The site on the DUF4291 domain-containing protein posed a problem of mixed chemistry. Its helices, strands and loops set several arginines among aromatic rings, acidic groups and small polar side chains, so a binder had to cover nonpolar surface without leaving charges or hydrogen-bonding groups buried and unpaired.

Target sequence: MPLLTEPYKEQVAVWPKQGRHVLAQFDNDTVVVYQAYSPAIGRYAAEHGVFGGDFSYTRMSWVKPNFLWMMYRSGWGTKENQEVTLALRVRRMFFDTLLAAAVPSSWDREQFETREEWSRAVGRSAVRLQWDPDHHPSGAKLDRRAIQLGLRGGVLEAFGRRELVEVIDLSDFVAEQRERLKSAGVRAIETPRERVYRPADPATATRLGLDEDVPQPLQPRDEPEGLGGA

Starting design, a minibinder of 87 residues: MKPLNNDEYDEMRSLQFDGQAYLGLLEANPGIKITEKDRELFRRVRKFLAEKFGVPAKKIPKGYTKESATELFELFAKYVKEAKKAQ

Predicted complex (target, then binder):
């Protein structure tokens, strides 16, 4: 199944401007997450549809549903051991289990009354969660937060061996868009089509601290020449 | 300090996460027993300090006592803070 892409400028116009949101490409059955690896790891996964070879199942492995966060992290595929960008299509029910099991990377006083409660939750879960700033394609930080999930143990084994529906090597796409960004700027690039994803269980959304994706009417800007649209 | 590549940075962050969780349990329960899982975490942190942060082996706390573990994770946290500035 091909990865859908759209102009960045059209997508950003409908994305939330701030807050905790999971931006992802998804359909009824699957969610796309990203990783960037060395050619040895990345090409193996693209060829076999599973992780193996030089990939380590004994260390925590992090996934990002947000493409631009992966691009900031990998320097658009230019950083050492991050040259191959993978789009990893996973079963949607599995992705929801990751969100439901995720424990924040630091003590969240709103979710855990004591540091001990948080520490015990860390010991019981194979899934970690980090909220980081989301990024403009140039690398500038935004007020929107981007999620990443750290997987280990049996969850990582399930992810890498059984739950991947499709592995897509995006390296050529990443290189092409990196060159367009450099030569023609952010308004000229396309990125994978992403929208606000919400887990099926509202309790999971509440536990993650996901903000509401409430549509807001566009307001005319008070600027010279007008910008069009309302 | 030399910038980490992304694999190293992800490993560092995972180790910091687990180390801080361990310190939280230790703070709440000073009598907590050190498990083999905890020992593996300590070994991974020591290896990271030596190999990626270049900390001399003699400056890396080596025991599995609660005092040694506290010193180890606090030392690691210090280097993690510096590594984040270098990214």
């Amino acid at each position: 199944m091909p990865l859908l892409t759209e102009p960045y400028k059209e997508q950003v116009a409908v994305w939330p401007k701030q807050g905790r949101h999971v931006l992802a490409q998804f359909d009824n059955d699957t969610v796309v997450v990203y990783q960037a690896y060395s050619p040895a790891i990345g090409r193996y996964a693209a060829e076999h549809g599973v992780f193996g070879g030089d990939f380590s199942y004994t260390r925590m492995s992090w996934v990002k549903p947000n493409f631009l966060w992966m691009m900031y992290r990998s320097g658009w595929g230019t950083k050492e051991n991050q040259e191959v960008t993978l789009a990893l299509r996973v079963r949607r029910m599995f992705f929801d289990t990751l969100l439901a099991a995720a424990v924040p990377s630091s003590w969240d006083r709103e979710q855990f009354e004591t540091r001990e409660e948080w520490s015990r939750a860390v010991g019981r879960s194979a899934v970690r969660l980090q909220w980081d700033p989301d990024h403009h394609p140039s690398g500038a930080k935004l007020d929107r937060r981007a999620i990443q999930l750290g997987l280990r143990g049996g969850v990582l084994e399930a992810f890498g061996r059984r739950e991947l529906v499709e592995v897509i090597d995006l390296s050529d796409f990443v290189a092409e868009q990196r060159e367009r960004l450099k030569s023609a700027g952010v308004r000229a690039i396309e990125t994978p089509r992403e929208r606000v994803y919400r887990p099926a269980d509202p309790a999971t959304a509440t536990r993650l601290g996901l903000d509401e994706d409430v549509p807001q009417p566009l307001q005319p800007r008070d600027e010279p020449e007008g910008l069009g649209g309302a | 300090m030399k910038p980490l590549n992304n694999d190293e940075y992800d490993e560092m962050r995972s180790l910091q996460f687990d180390g801080q969780a361990y310190l939280g349990l230790l703070e709440a329960n000073p009598g907590i027993k050190i498990t083999e899982k905890d020992r593996e975490l300590f070994r991974r942190v020591r290896k990271f300090l030596a190999e990626k942060f270049g900390v001399p082996a003699k400056k890396i706390p080596k025991g599995y006592t609660k005092e040694s573990a506290t010193e180890l994770f606090e030392l690691f946290a210090k280097y993690v803070k510096e590594a984040k500035k270098a990214q």

Every structure and binding outcome here came from computation, and none from experiment. In the starting model, the binder's first helix supplied most of the interface, running from target Q82 and R73, past W62 and R128, to the target helix bearing R115 and S119. Each step mutated the parent sequence, meaning the best design up to that point.

## Step 1: N6D/Q20P

The double mutation N6D/Q20P was predicted to impair binding. In the first helix, binder N6 had rested against target Q82, and binder Q20 had hydrogen-bonded to target R115. The variant could not be placed reliably on the target. Proline may have disturbed the helix, but its effect could not be separated from that of the new charge.

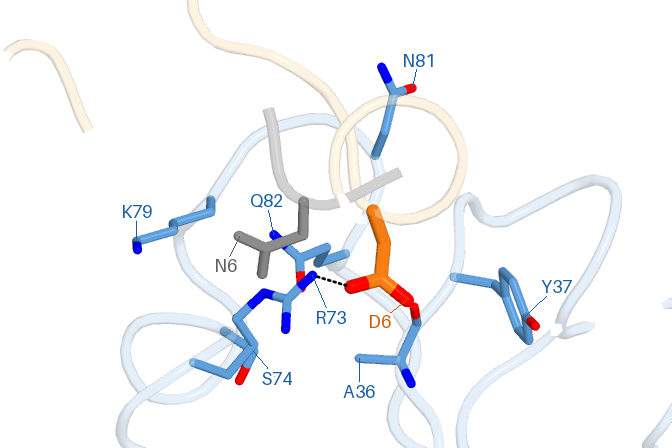
N6D is shown near target A36, Y37 and Q82, with the old side chain gray, the new one orange and target residues blue. Each close-up shows one of several predicted models, with close polar atoms joined by dashes; the text follows the consensus of the predictions, so the two can differ.

## Step 2: N5E

N5E scored below the parent sequence. Binder N5, in the loop before the first helix, had only grazed target E80 and N81, and the variant gave no dependable bound structure. Repulsion from target E80 was a possible cause in this sequence background.

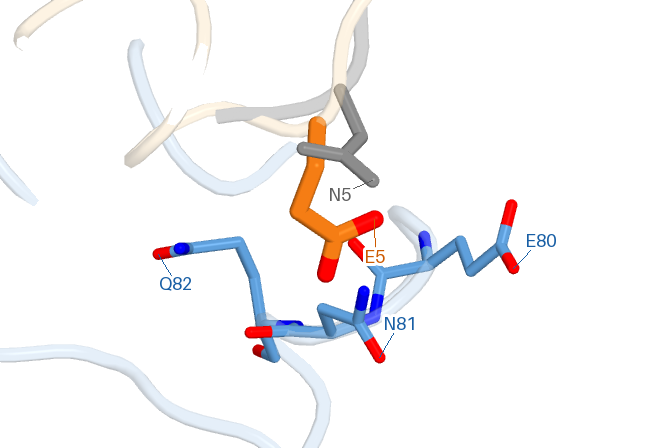
N5E is shown beside target E80, N81 and Q82, with the variant laid onto the earlier design's pose.

## Step 3: N6S

N6S was computed to be unfavorable. Binder N6 had lain against target Q82, whereas the serine variant had no well-defined placement. The shorter side chain may have been unable to reach as far across the interface.

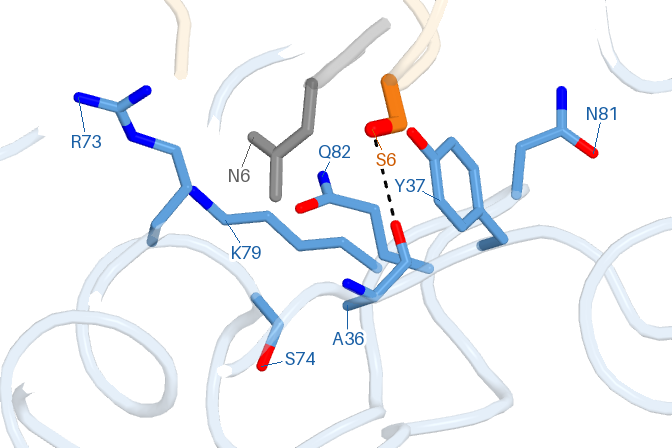
N6S is shown with target A36, Y37, R73 and Q82.

## Step 4: S14T

S14T was predicted to improve binding. Threonine kept the first helix in contact with target M60 and added a hydrogen bond to target W62, while binder D7 came to rest on target Y37. Its extra methyl group probably helped orient the hydroxyl that serine had also offered. The mutation was carried forward.

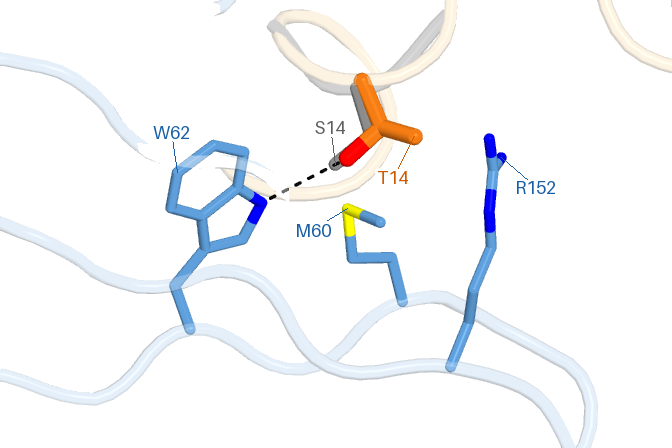
S14T is shown with target M60, W62 and R152.

## Step 5: F17Y

F17Y was predicted to diminish binding. Midway along the first helix, binder F17 had packed against target W62 and S105. Tyrosine left W62, touched a wider patch including target W118 and V122, and hydrogen-bonded to target R128 and the backbone of V103 and P104. These added contacts did not explain the result, although burying a hydroxyl can cost more than its bonds repay.

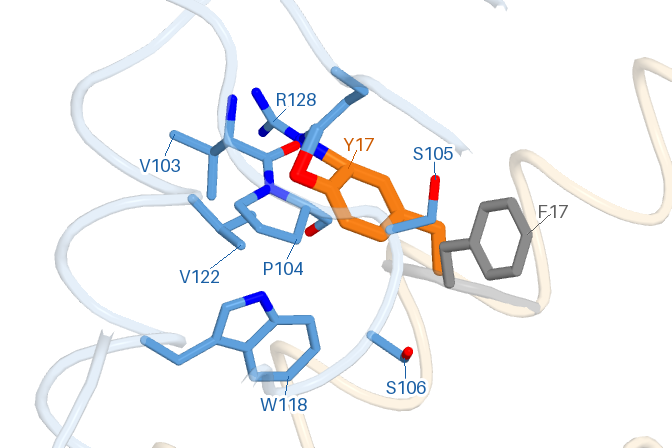
F17Y is shown among target V103, P104, S105, W118 and R128.

## Step 6: Y9F

Y9F scored about level with the parent sequence and was not kept. Either ring lay against target R73 from the first helix, suggesting that the hydroxyl mattered little. Contacts of binder N5 with target N81 and binder D7 with target Y37 disappeared at no evident cost.

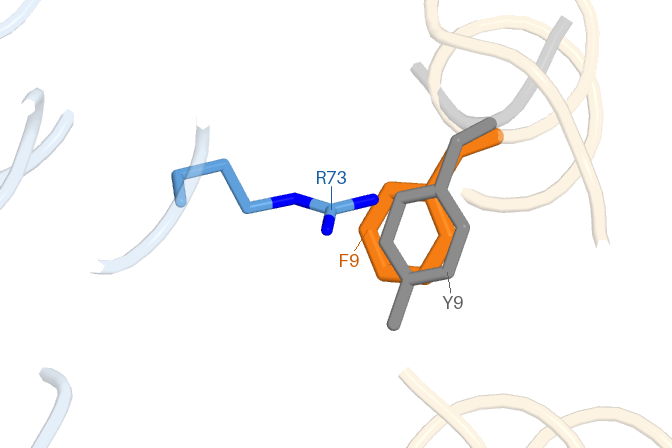
Y9F is shown beside target R73.

## Step 7: R44L

R44L was computed to be roughly neutral, and the parent sequence stayed as it was. Binder R44, in the second helix, had only brushed target R59, and leucine found no lasting partner, as might be expected at the edge of an interface. The same binder N5 and D7 contacts lapsed as with Y9F.

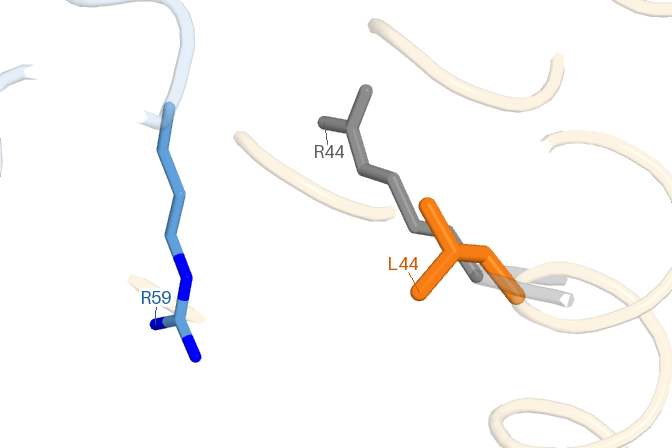
R44L is shown near target R59.

## Step 8: L4F/N5Y

L4F/N5Y was predicted to boost binding. Neither residue at binder position 4 touched the target consistently, but Y5 extended the loop's contact from target N81 to E80 as well. Binder D7 exchanged its contact with target Y37 for a salt bridge to target R59, and binder R13 lost its bridge to target D132. The broader ring at position 5 may have helped, though neither mutation was tested alone. Both entered the parent sequence.

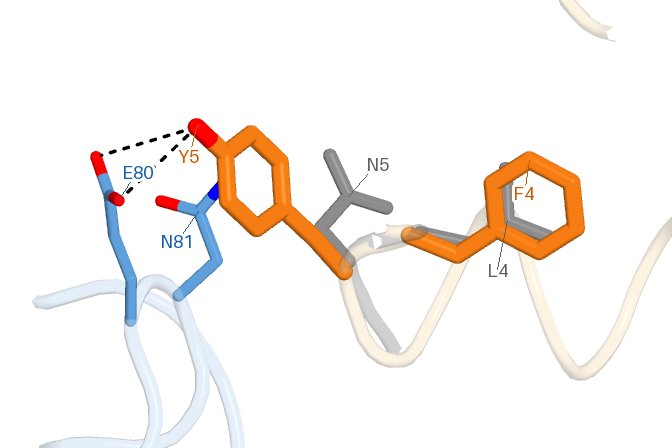
L4F/N5Y is shown with target E80 and N81.

## Step 9: D18N

D18N scored far below the parent sequence. From the first helix, binder D18 had formed salt bridges with target R128 and R152, and without it no reliable complex emerged. Because asparagine is nearly the same size but neutral, the loss pointed to a need for negative charge beside these arginines.

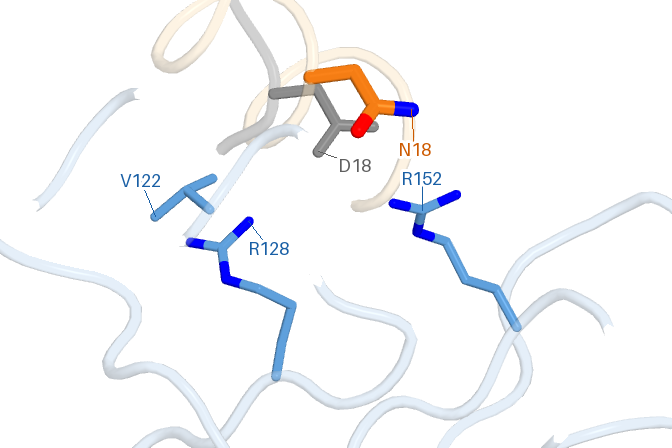
D18N is shown with target V122, R128 and R152.

## Step 10: D10W

D10W was computed to be favorable. In the first helix, aspartate had touched target W62, while tryptophan reached both W62 and Q148. A large ring plausibly suited this aromatic neighbor better than a carboxylate, which is costly to remove from water. Binder R44 also gained a hydrogen bond to the backbone of target T58, and binder N6 lost one to that of target A36. W10 was retained.

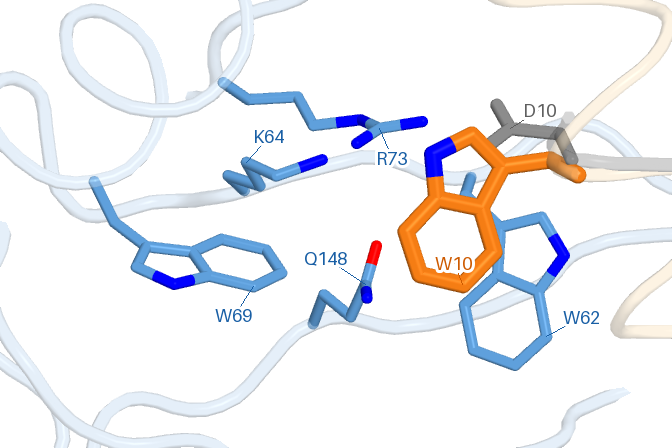
D10W is shown among target W62, K64, W69 and Q148.

## Step 11: L25V

L25V was predicted to impair binding severely. Late in the first helix, binder L25 had contacted target R120 and made a backbone hydrogen bond with target S119; valine met target R115 instead. Contacts shifted as far away as the opening loop, and the salt bridges from binder D7 to target R59 and binder D18 to target R152 broke. Valine, shorter and branched next to the backbone, may have changed how the helix sat.

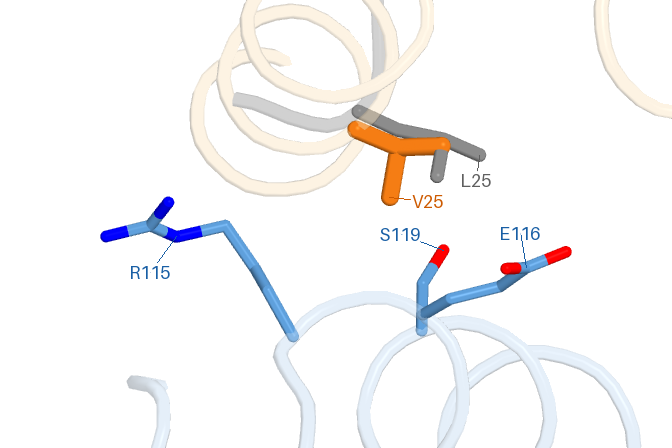
L25V is shown with target R115, E116 and S119, with the old binder laid onto the new pose.

## Step 12: Y5E

Y5E scored above the parent sequence and was carried forward. Glutamate gave up tyrosine's hydrogen bond and packing with target E80, stayed against target N81, and hydrogen-bonded to target S38. Binder P3 and F4 gained backbone hydrogen bonds with target N81, although binder N6 left target Q82 and binder D7 lost its bridge to target R59.

Glutamate here had been unfavorable in step 2. It now replaced a different residue in a binder carrying F4, W10 and T14, which may have let the loop settle differently.

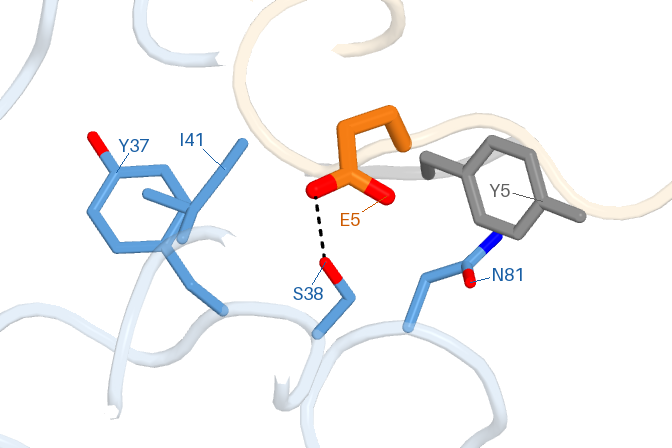
Y5E is shown with target Y37, S38, I41 and N81, with the old binder laid onto the new pose.

## Step 13: L25R

L25R was computed to be unfavorable. Leucine had rested on target S119 and R120, but arginine kept only S119. Binder Q20 lost its backbone hydrogen bond with target R115, and binder D18 again parted from target R152. A positive charge probably fitted poorly beside this arginine-bearing target helix.

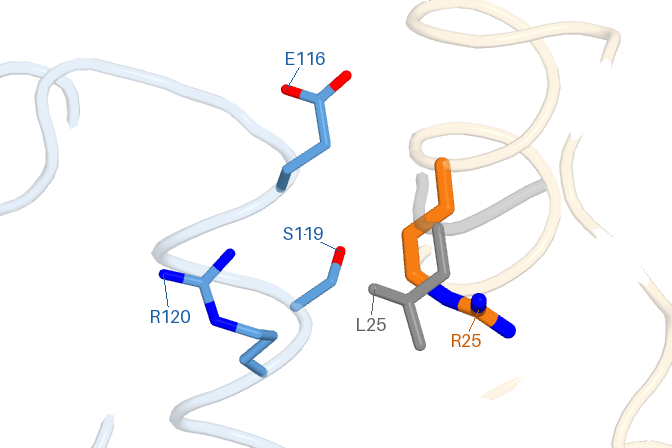
L25R is shown with target E116, S119 and R120.

## Step 14: F4H

F4H was predicted to diminish binding. Binder F4 had made a backbone hydrogen bond with target N81, whereas histidine only skimmed target E80 and N81. Hydrogen bonds from binder E5 to target S38 and binder D7 to target Y37 and S61 vanished, though D7 regained target R59. Phenylalanine may therefore have acted indirectly, by shaping the loop.

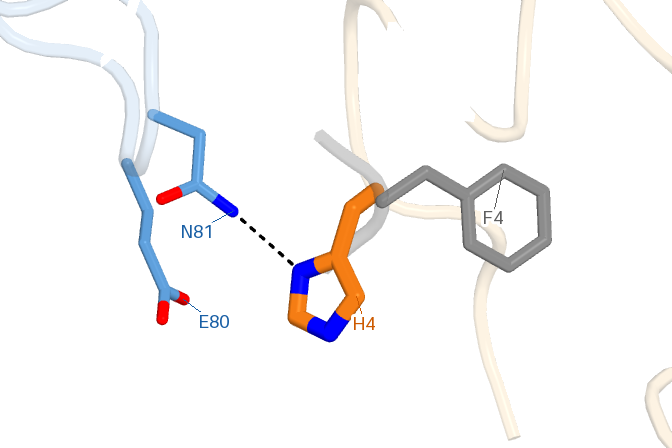
F4H is shown beside target E80 and N81.

## Step 15: T14I

T14I was computed to be strongly unfavorable. Isoleucine packed against target W62 and R128, but lacked threonine's hydrogen bond to W62 and its contact with target M60. Binder F17 also left W62, and binder D18 lost target R152. Together with S14T, this suggested that the position needed a compact side chain with a hydroxyl, since branching alone did not suffice.

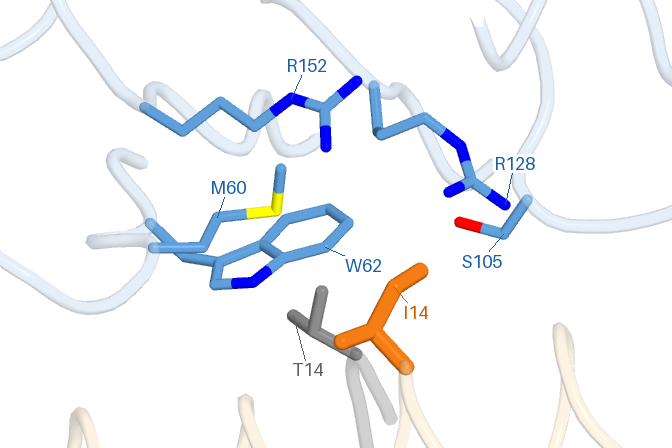
T14I is shown among target M60, W62, R128 and R152.

## Step 16: A21P

A21P scored far below the parent sequence. Binder A21 had nestled against target W118, S119 and V122, with a backbone hydrogen bond to S119. Proline lost that bond and the V122 contact, and binder L25 slipped off target S119 and R120. Lacking an amide hydrogen, proline probably distorted this part of the first helix.

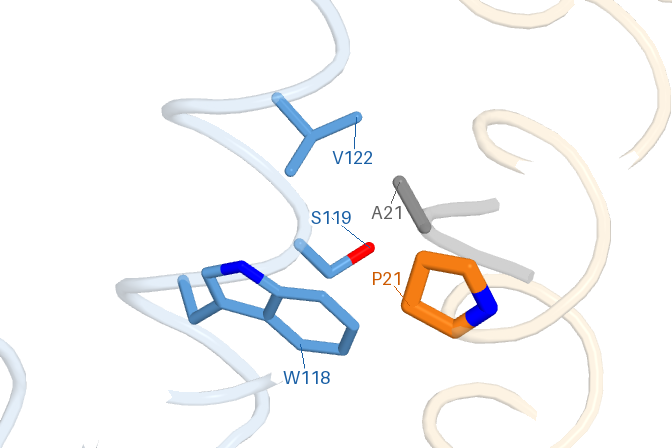
A21P is shown with target W118, S119 and V122.

## The resulting design

The best design combined L4F/N5E/D10W/S14T and scored far above the start, with a confidently predicted interface.

Final sequence: MKPFENDEYWEMRTLQFDGQAYLGLLEANPGIKITEKDRELFRRVRKFLAEKFGVPAKKIPKGYTKESATELFELFAKYVKEAKKAQ

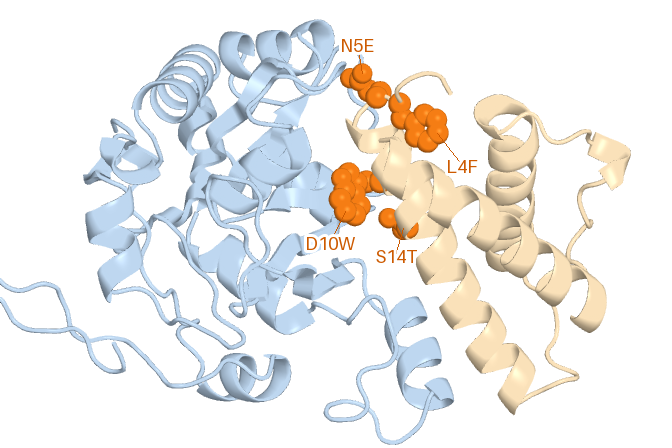
The whole final complex is shown with the target pale blue, the binder pale orange and side chains that differ from the start as orange spheres.

The predictions favored an unbroken first helix with specific chemistry along one face. At target W62, that meant a large ring at binder position 10 and a threonine hydroxyl at 14, with phenylalanine preferred to tyrosine at 17. Binder D18 supplied negative charge for target R128 and R152, while small A21 and nonpolar L25 fitted the target helix around S119. Near the binder's amino terminus, F4 and N6 were preferred to the replacements that followed them, and E5 was favored only in the later background.

Binder positions 9 and 44 tolerated the one substitution tried at each. The predictions argued against neutralizing position 18, putting isoleucine at 14, using valine or arginine at 25, or introducing proline into the binding helix.